# Molecular recognition of a BrnT family toxin by a minibinder

The surface covered by the binder lay on a BrnT family toxin from Hyphomicrobiales. It spanned helices, strands and loops, and combined a patch of nonpolar side chains with many arginines and a few acidic groups. Nothing here rests on binding measurements: all structures and effects were predicted.

Target sequence: MGQNATCSWHDEKREIVFRSRGIDFADLEAFFCDSQAIVRLDDRRDYGEQRFNMLAREFGVVLNITFTPRAGRYHLISARIANRKEREIYAEAKR

Starting binder sequence: QLSRKERKELLKKMRQALTIMLRILMMMMKELKKNGGNDPELKKMYNEFKPMFDEIQDEYSELEEELEEIDEDDDDDDEEERRRRRKRKQ

Backbone model:
Amino acid sequence: MGQNATCSWHDEKREIVFRSRGIDFADLEAFFCDSQAIVRLDDRRDYGEQRFNMLAREFGVVLNITFTPRAGRYHLISARIANRKEREIYAEAKR
Amino acid sequence: QLSRKERKELLKKMRQALTIMLRILMMMMKELKKNGGNDPELKKMYNEFKPMFDEIQDEYSELEEELEEIDEDDDDDDEEERRRRRKRKQ
């Protein structure tokens, strides 16, 4: 289990996502400071906990971040770069 | 004019390139934030690199949509869920 002040994660998943997508979970706490972030409940499955998808921008990129609140932190499940439709949704909401 | 197979191979290569470029982009931005933006050479490198990343990202998105090969939202910790199920002796 890895963590910083804002987020937590499983170290194995951190490694997988970094190697496959170039995204390091340890860098994602800044994305939670985006006041224009779009957050929705992920109810596609019964995960046994509430999961959320967030579209947030930082470092010049928009990411889709999946997380669950846990023990005072955002527990990171996954992250990927936003696709074009998601980038357009983010841009339209910001207007 | 590329065949569908050739376009799928191109999509894979572009995804690999974007993965590397994203690592570089985030490293540059992390370093710039540490210096409060007081690194003119790094800022110049970022300003040259970012448009290249954006262009490739747009091209990737066009090809992805054309092929209907949208990135999966399967990052719900499938590996973690499989481990939990195995530990429950199911």
């Amino acid at each position: 289990m890895g963590q910083n002040a804002t987020c937590s994660w499983h170290d194995e998943k951190r490694e997988i996502v970094f190697r496959s997508r170039g995204i390091d979970f340890a860098d994602l706490e800044a994305f939670f400071c985006d006041s224009q972030a779009i957050v929705r409940l992920d109810d596609r499955r019964d995960y046994g906990e509430q999961r959320f998808n967030m579209l947030a921008r930082e470092f010049g990129v928009v990411l889709n971040i999946t997380f669950t609140p846990r023990a005072g932190r955002y527990h990171l499940i996954s992250a990927r770069i936003a696709n074009r439709k998601e980038r357009e949704i983010y841009a339209e909401a910001k207007r | 004019q590329l065949s569908r197979k050739e376009r799928k191979e191109l999509l894979k290569k572009m995804r690999q390139a974007l993965t590397i470029m994203l690592r570089i982009l985030m490293m540059m931005m992390k370093e710039l934030k540490k210096n409060g933006g007081n690194d003119p050479e790094l800022k110049k490198m970022y300003n040259e690199f970012k448009p290249m990343f954006d262009e490739i990202q747009d091209e990737y998105s066009e090809l992805e949509e054309e092929l209907e090969e949208i990135d999966e939202d399967d990052d719900d910790d499938d590996e973690e869920e499989r481990r939990r199920r195995r530990k429950r002796k199911q």

The 90-residue binder met the target mainly through its first two helices and the acidic loop leading to its third. Every changed residue below belongs to the binder, and each variant was made from the best design so far and compared with it.

## M26->W, K30->Q, D78->Q and R83->Q

In the first helix, M26 lay against target F59 and K30 formed a salt bridge with target D27. D78 and R83 had no lasting partners. In the presence of these changes, predicted binding appeared greatly diminished.

W26 reached target D27, L28, F31, F59 and L63, but the binder shifted and Q30 only grazed D27. The bulky ring or the lost charge pair may have outweighed the wider contact.

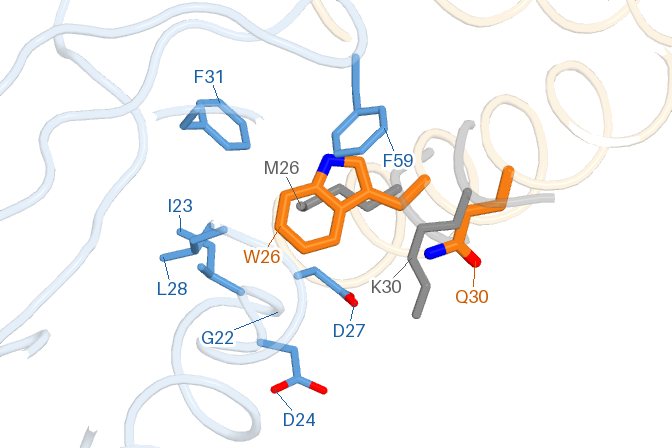
M26->W and K30->Q near target D27, F31 and F59, with old side chains gray, new ones orange and target residues blue. Throughout, dashed lines are the polar contacts of just the one model drawn; some don't hold up in repeat predictions, and the text doesn't count them.

## D58->L, D76->Y and E80->L

D58, in the second helix, paired with target R87 and made a backbone hydrogen bond with R84. D76 brushed target R45, R51 and I77, and E80 rested on H10. The changes appeared to impair modelled binding.

L58 found no partner, Y76 made only glancing contact, and L80 moved to target Y47. Removing acids beside so basic a surface probably cost attraction.

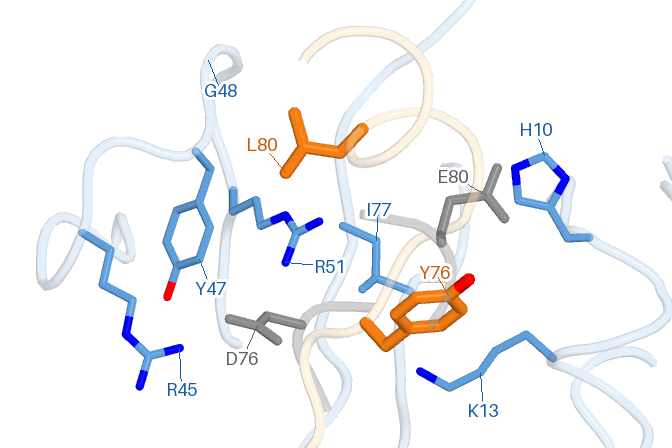
D76->Y and E80->L near target H10, K13, Y47 and I77.

## K30->R, K50->L, F53->Y and D75->E

K30 paired with target D27, K50 hydrogen-bonded to the backbone of G60, F53 lay on V61 and I81, and D75 skimmed I77. By the model's reckoning, this variant was a weaker binder than the starting design.

R30 kept the salt bridge and E75 made a backbone hydrogen bond with target K13, but L50 lost its hydrogen bond. As the binder shifted, Y53 and L22 left target V61 and M26 left F59, suggesting looser nonpolar packing.

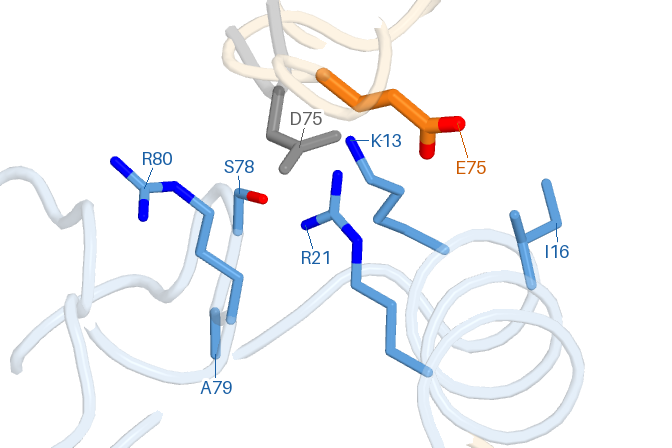
D75->E near target K13, R21 and S78.

## M26->F, M29->R and F53->Y

Both methionines rested on target F59, while F53 covered V61 and I81. Carrying these changes, the predicted complex appeared more stable than that of the starting design, and all three were carried forward.

F26 fitted against target I23, D27, F31 and F59. R29 kept contact with F59 and added a salt bridge to E58. In the adjusted pose, binder Y46 hydrogen-bonded to the F59 backbone, while Y53 only brushed I81. Aromatic packing beside a new charge pair plausibly explained the gain, though no single change was isolated.

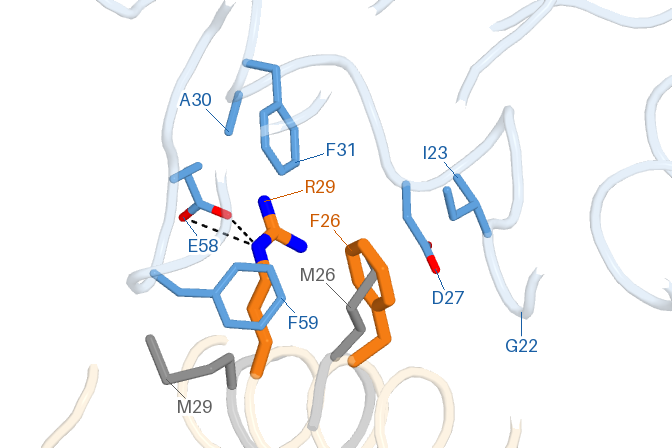
M26->F and M29->R near target I23, F31, E58 and F59.

## F26->L, Y46->M, E62->Y and D78->R

F26 occupied the target's nonpolar patch, Y46 bonded to the backbone of target F59, E62 paired with R84, and D78 grazed R44 and R51. With these changes present, predicted binding appeared sharply diminished.

No reliable binding arrangement emerged. Losing an aromatic ring, a hydrogen-bonding hydroxyl and a salt bridge together may have left too little to hold the binder.

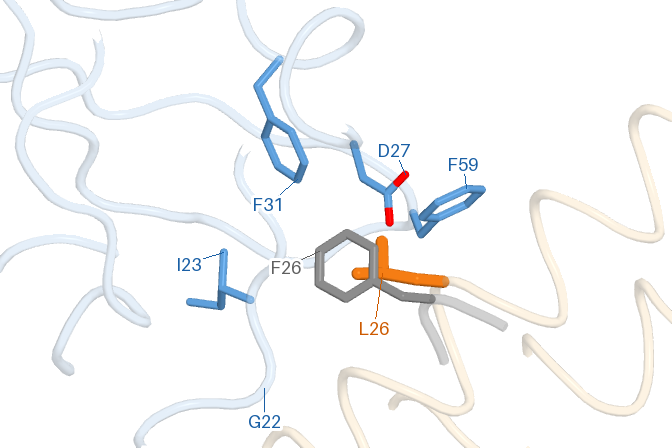
F26->L near target I23, F31 and F59.

## R23->E, K30->A and R85->L

R23 lay along target F18 and G22 and hydrogen-bonded to the backbone of F18 and R19. K30 paired with target D27, and R85 was free. The changes appeared to impair modelled binding severely.

E23 still touched F18, but a carboxylate cannot donate hydrogen bonds to backbone carbonyls as arginine can. A30 and L85 touched nothing steadily. The first helix's lost polar anchors probably contributed, and the shifted binder also lost its bonds from S61 to target R87 and from E65 to R84.

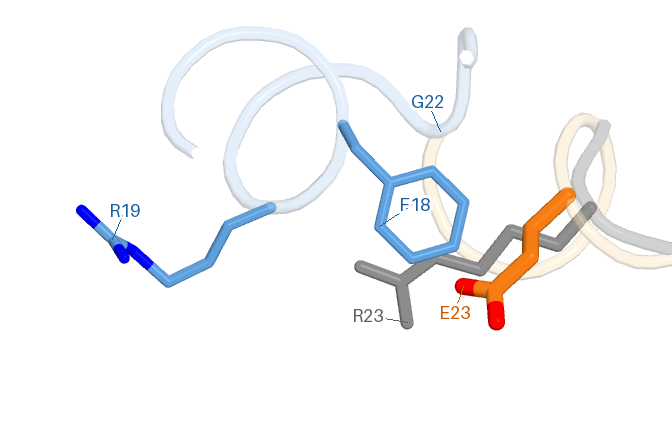
R23->E near target F18, R19 and G22.

## L25->S, R29->H, D71->N and R85->K

L25 brushed target F59 and V61, R29 paired with E58, D71 skimmed R80 and I81, and R85 had no partner. The model reckoned this variant a much weaker binder than the best design so far.

H29 touched target F59 but lost E58, and S25 took up a bond to the F59 backbone while binder Y46 lost its own. N71 was unengaged, and K85 approached the like-charged target R45. The shorter, mostly neutral histidine was probably a poor substitute for arginine.

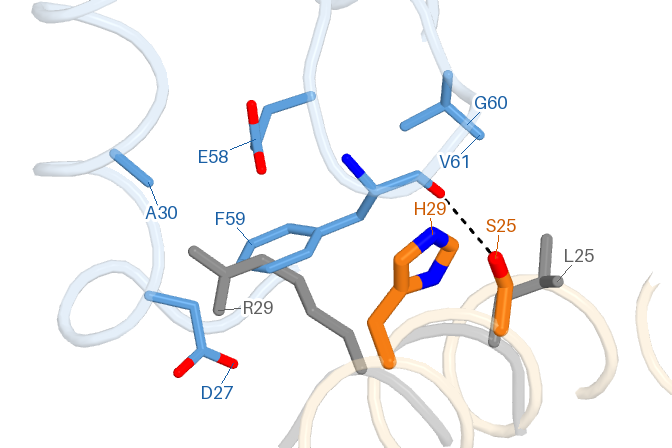
R29->H and L25->S near target E58, F59 and V61.

## E62->N, E65->K, D71->G and D78->E

E62 and E65 both formed salt bridges with target R84, whereas D71 and D78 made only light contact. With these changes, the modelled complex appeared far less stable than that of the best design so far.

N62 merely grazed R84, and the other new residues had no steady partners. Binder L22 also slid off target V61 and I81. Neutralizing one acid and reversing another likely released the second helix from R84.

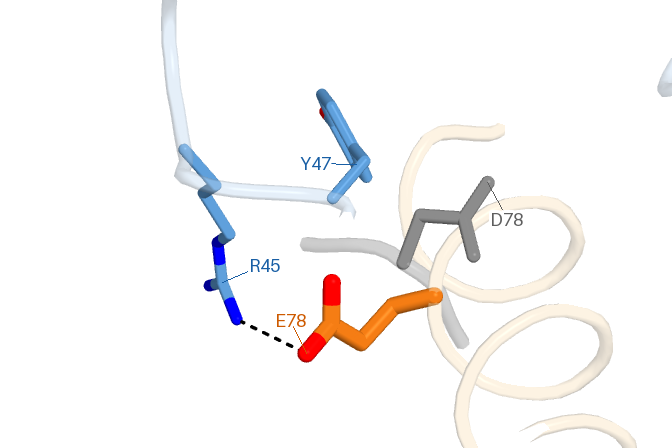
D78->E near target R45 and Y47, with the old binder laid onto the new pose.

## L22->R, D74->N, D75->S and E79->K

L22 nestled among target I23, V61 and I81. D74 paired with target K13 and touched S78, D75 was free, and E79 brushed R44. In the presence of these changes, predicted binding appeared greatly diminished.

R22 bonded to the backbone of target R21 and kept I81, but left I23 and V61. Binder R29 lost target E58, and N74 made no salt bridge. A charge in the nonpolar patch and fewer acids facing the arginines were both likely liabilities.

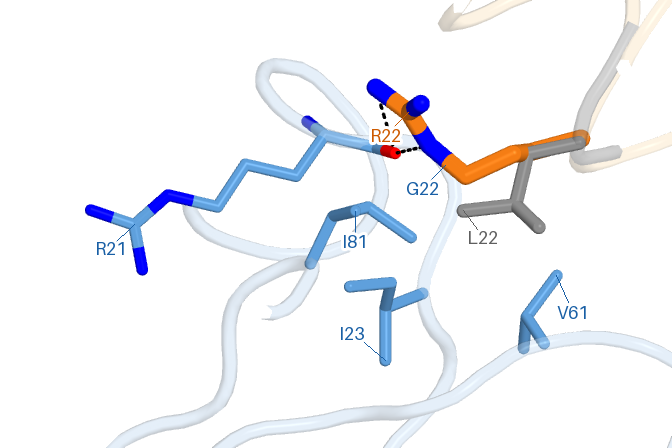
L22->R near target R21, I23, V61 and I81.

## L22->K, D58->P, E65->A and D71->Q

L22 sat in the target's nonpolar patch, D58 and E65 paired with target R87 and R84, and D71 skimmed R80 and I81. These changes appeared to impair predicted binding severely.

The binder had no dependable placement. Lysine would be costly to bury, neither replacement in the second helix could pair with arginine, and proline could have distorted that helix.

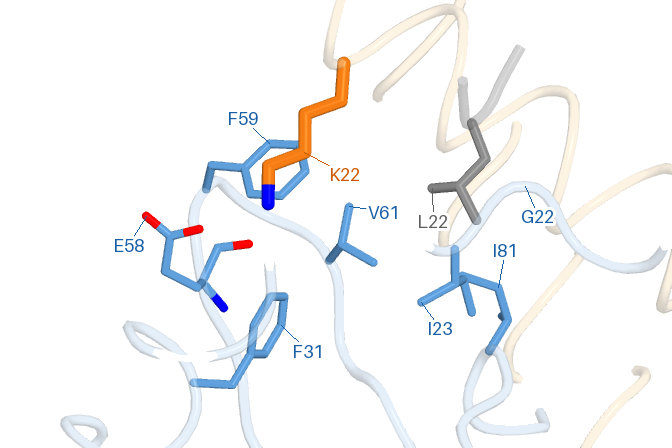
L22->K near target I23, V61 and I81, with the variant laid onto the earlier design's pose.

## T19->W, Y46->W and D73->K

T19 rested on target R21, Y46 bonded to the backbone of F59, and D73 paired with R80. By the model's reckoning, the variant bound far more weakly than the best design so far.

W19 spread over target F18, R21 and G22 and bonded to the F18 and R19 backbone, while binder R23 lost its bonds there. W46 touched F59 without a hydrogen bond, and K73 lay near target R45. Displaced hydrogen bonds and charge repulsion may have cancelled the value of the larger rings.

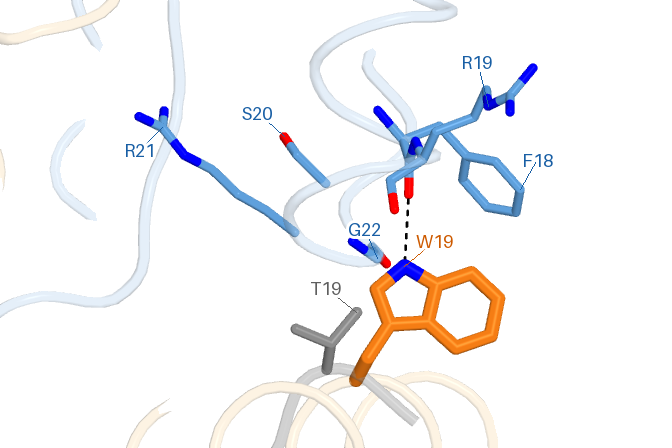
T19->W near target F18, R19, R21 and G22.

## D71->Q, R82->W and R85->M

D71 lightly touched target R80 and I81, and the two third-helix arginines had no steady partners. Carrying these changes, the predicted complex appeared about as stable as that of the best design so far, which was retained.

Q71 grazed target R80, W82 settled on H10 and M85 stayed free. Binder E72 and D73 gained salt bridges to target R44, yet these peripheral contacts evidently brought little net benefit.

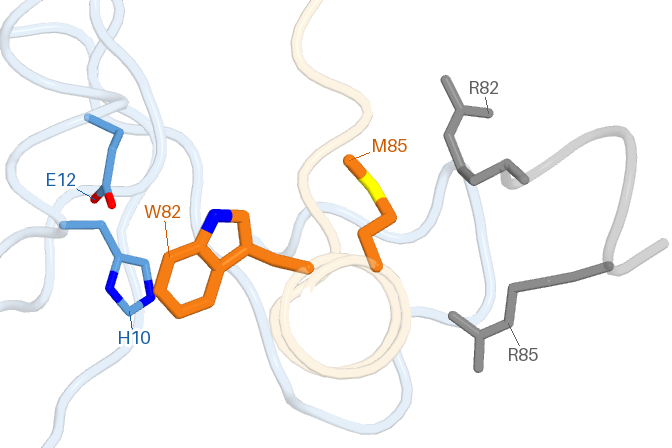
R82->W and R85->M near target H10 and E12, with the old binder laid onto the new pose.

## K50->L, Q57->L, D71->N and D73->T

K50 bonded to the backbone of target G60, Q57 rested on R87, D71 skimmed R80 and I81, and D73 paired with R80. With these changes present, predicted binding appeared essentially unaffected, and none was kept.

L57 touched target I81 as well as R87, L50 stayed on G60 without the hydrogen bond, and N71 and T73 made only light contact. Added nonpolar packing may have balanced the lost polar bonds.

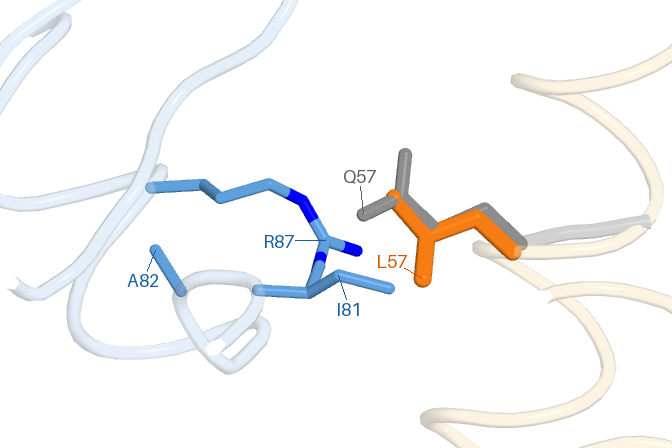
Q57->L near target I81, A82 and R87.

## K33->P, D71->Q, D78->Y and R82->K

K33 and R82 had no lasting partners, D71 brushed target R80 and I81, and D78 brushed R44 and R51. The changes appeared to have no appreciable effect on modelled binding and were set aside.

Q71 lay against target R80, Y78 grazed R51, and P33 and K82 were unengaged. These positions probably contributed little in this design.

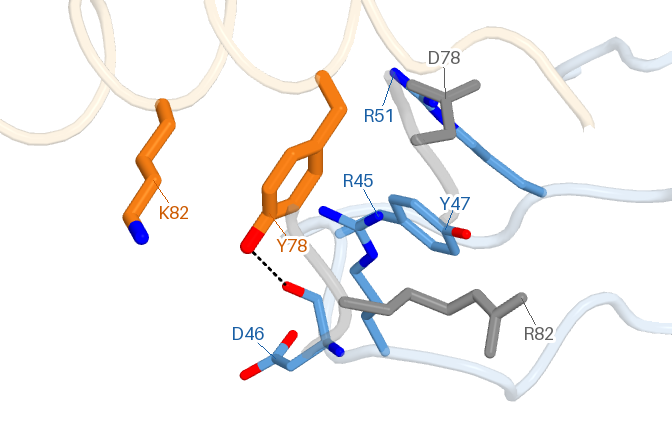
D78->Y and R82->K near target Y47 and R51, with the old binder laid onto the new pose.

## Q57->L, E72->T, D73->T and D74->E

Q57 rested on target R87. In the loop, E72 skimmed target R21, D73 paired with R80, and D74 paired with K13 and touched S78. By the model's reckoning, this variant was a stronger binder than the best design so far, and it took that design's place.

L57 again reached target I81. E74 formed salt bridges with target R40 and R44, lay against N53 and made a backbone hydrogen bond with T66, despite the nearby acids D42 and E86. T72 only brushed the target, but T73 and binder D71 made backbone hydrogen bonds with R80, and binder I70 and D71 engaged N83.

Q57->L and D73->T had already appeared in a variant with no net gain. The longer reach of E74 and the reseated loop were therefore plausible contributors, although neither was tested alone.

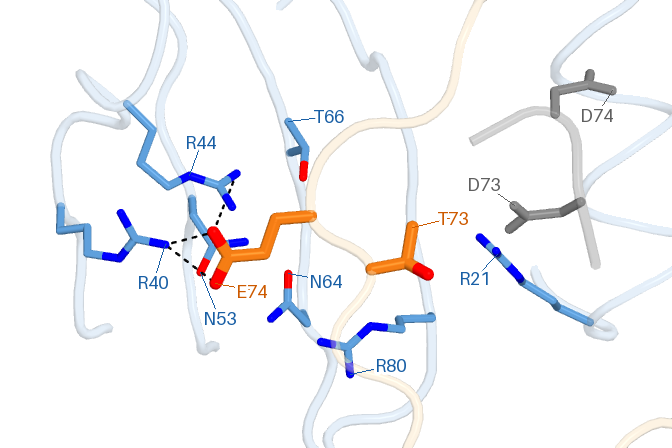
D74->E and D73->T near target R40, R44, T66 and R80, with the old binder laid onto the new pose.

## K30->R, L57->M, I70->D and E74->P

K30 paired with target D27, L57 lay on I81 and R87, I70 touched N83, and E74 bridged R40 and R44. Carrying these changes, the modelled complex appeared less stable than that of the best design so far.

R30 kept the salt bridge and M57 the same partners, but D70 and P74 lost contact. Binder D71 also let go of target R80 and N83, pointing to loop detachment as the likely cost.

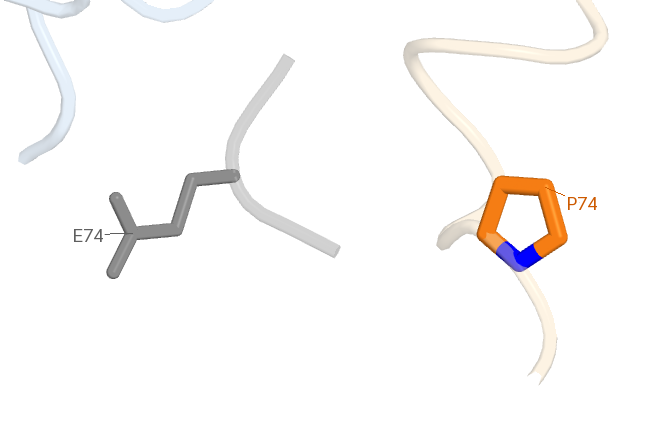
E74->P, with the old binder laid onto the new pose and no target residue close enough to be drawn.

## L22->K, L25->A, E74->A and R83->N

L22 sat among target I23, V61 and I81, L25 brushed F59 and V61, E74 paired with R40 and R44, and R83 was free. In the presence of these changes, predicted binding appeared sharply diminished.

No trustworthy pose was found. The variant probably weakened both the nonpolar contact of the first helix and the charged anchor of the loop.

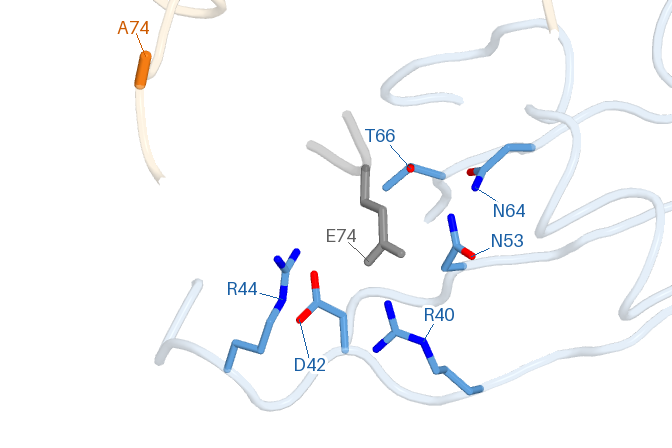
E74->A near target R40, R44 and T66, with the variant laid onto the earlier design's pose.

## L22->N, R23->Y, F26->Y and R29->E

L22 lay on target I23, V61 and I81, R23 bonded to the backbone of F18 and R19, F26 touched D27 and F31, and R29 paired with E58. These changes appeared to impair modelled binding severely.

The binder could not be placed with confidence. Polar groups at positions 22 and 26 would suit the nonpolar patch poorly, and E29 would be expected to repel target E58.

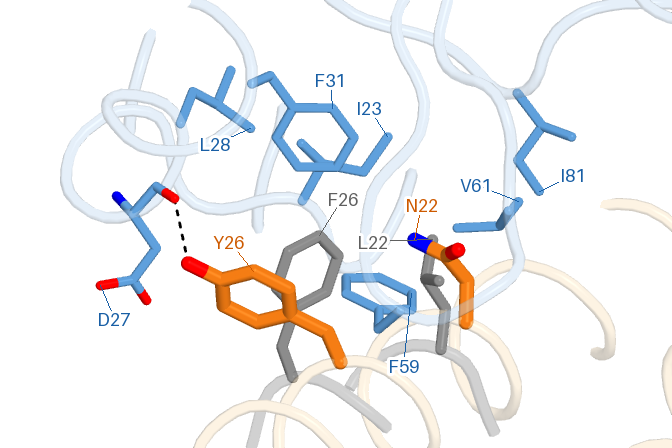
L22->N and F26->Y near target I23, F31, V61 and I81.

## F26->I, D75->A and D76->L

F26 rested on target D27 and F31. D75 paired with target R44, while D76 paired with K13 and R21 and hydrogen-bonded to S78. The model reckoned this variant a weaker binder than the best design so far.

I26 touched only target F59, A75 grazed R45 and L76 was unengaged. In the shifted pose, binder K33 replaced R29 as the partner of target E58. The smaller, branched side chain and the missing loop charges may both have contributed.

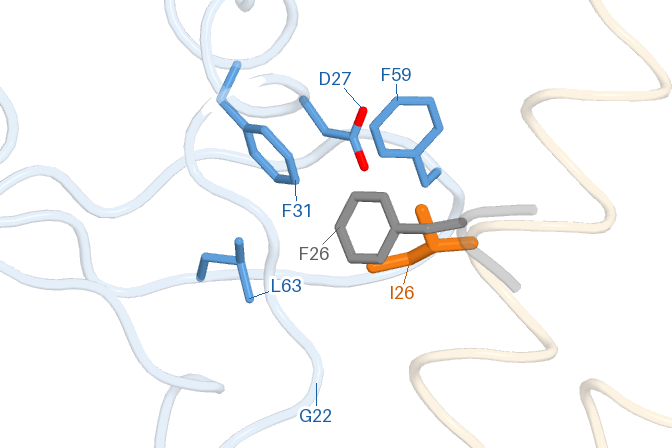
F26->I near target D27, F31 and F59.

## The overall best design

The best design carried M26->F, M29->R, F53->Y, Q57->L, E72->T, D73->T and D74->E. It was predicted to bind better than the starting design, with a confidently modelled interface.

Final binder sequence: QLSRKERKELLKKMRQALTIMLRILFMMRKELKKNGGNDPELKKMYNEFKPMYDEILDEYSELEEELEEIDTTEDDDDEEERRRRRKRKQ

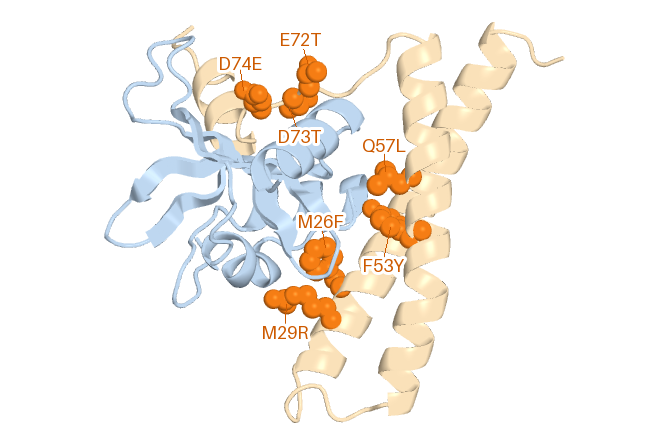
The whole final complex, with the target pale blue, the binder pale orange and the side chains that differ from the start as orange spheres.

## What the target asked of a binder

Because changes always came in groups, preferences at single positions remained inferences. The predictions favored nonpolar side chains over target I23, F31, V61 and I81: leucine at binder position 22, phenylalanine at 26 and possibly leucine at 57. Every variant with a polar or charged residue at 22 fared far worse, and none that placed tryptophan, tyrosine, leucine or isoleucine at 26 matched its parent.

Around that patch, the predictions favored binder R23 and Y46 as hydrogen-bond donors to the target backbone, and R29 and K30 opposite target E58 and D27. On the basic side, they favored acids: binder D58 and E65 against target R87 and R84, E74 against R40 and R44, and D75 and D76 against R44, K13 and R21. Binder positions 33, 82 and 85 seemed tolerant.

The predictions argued against burying charge in the nonpolar patch, removing the anchoring acids or setting positive groups against the target's arginines, and adding bulk for extra contact where it disturbed existing bonds.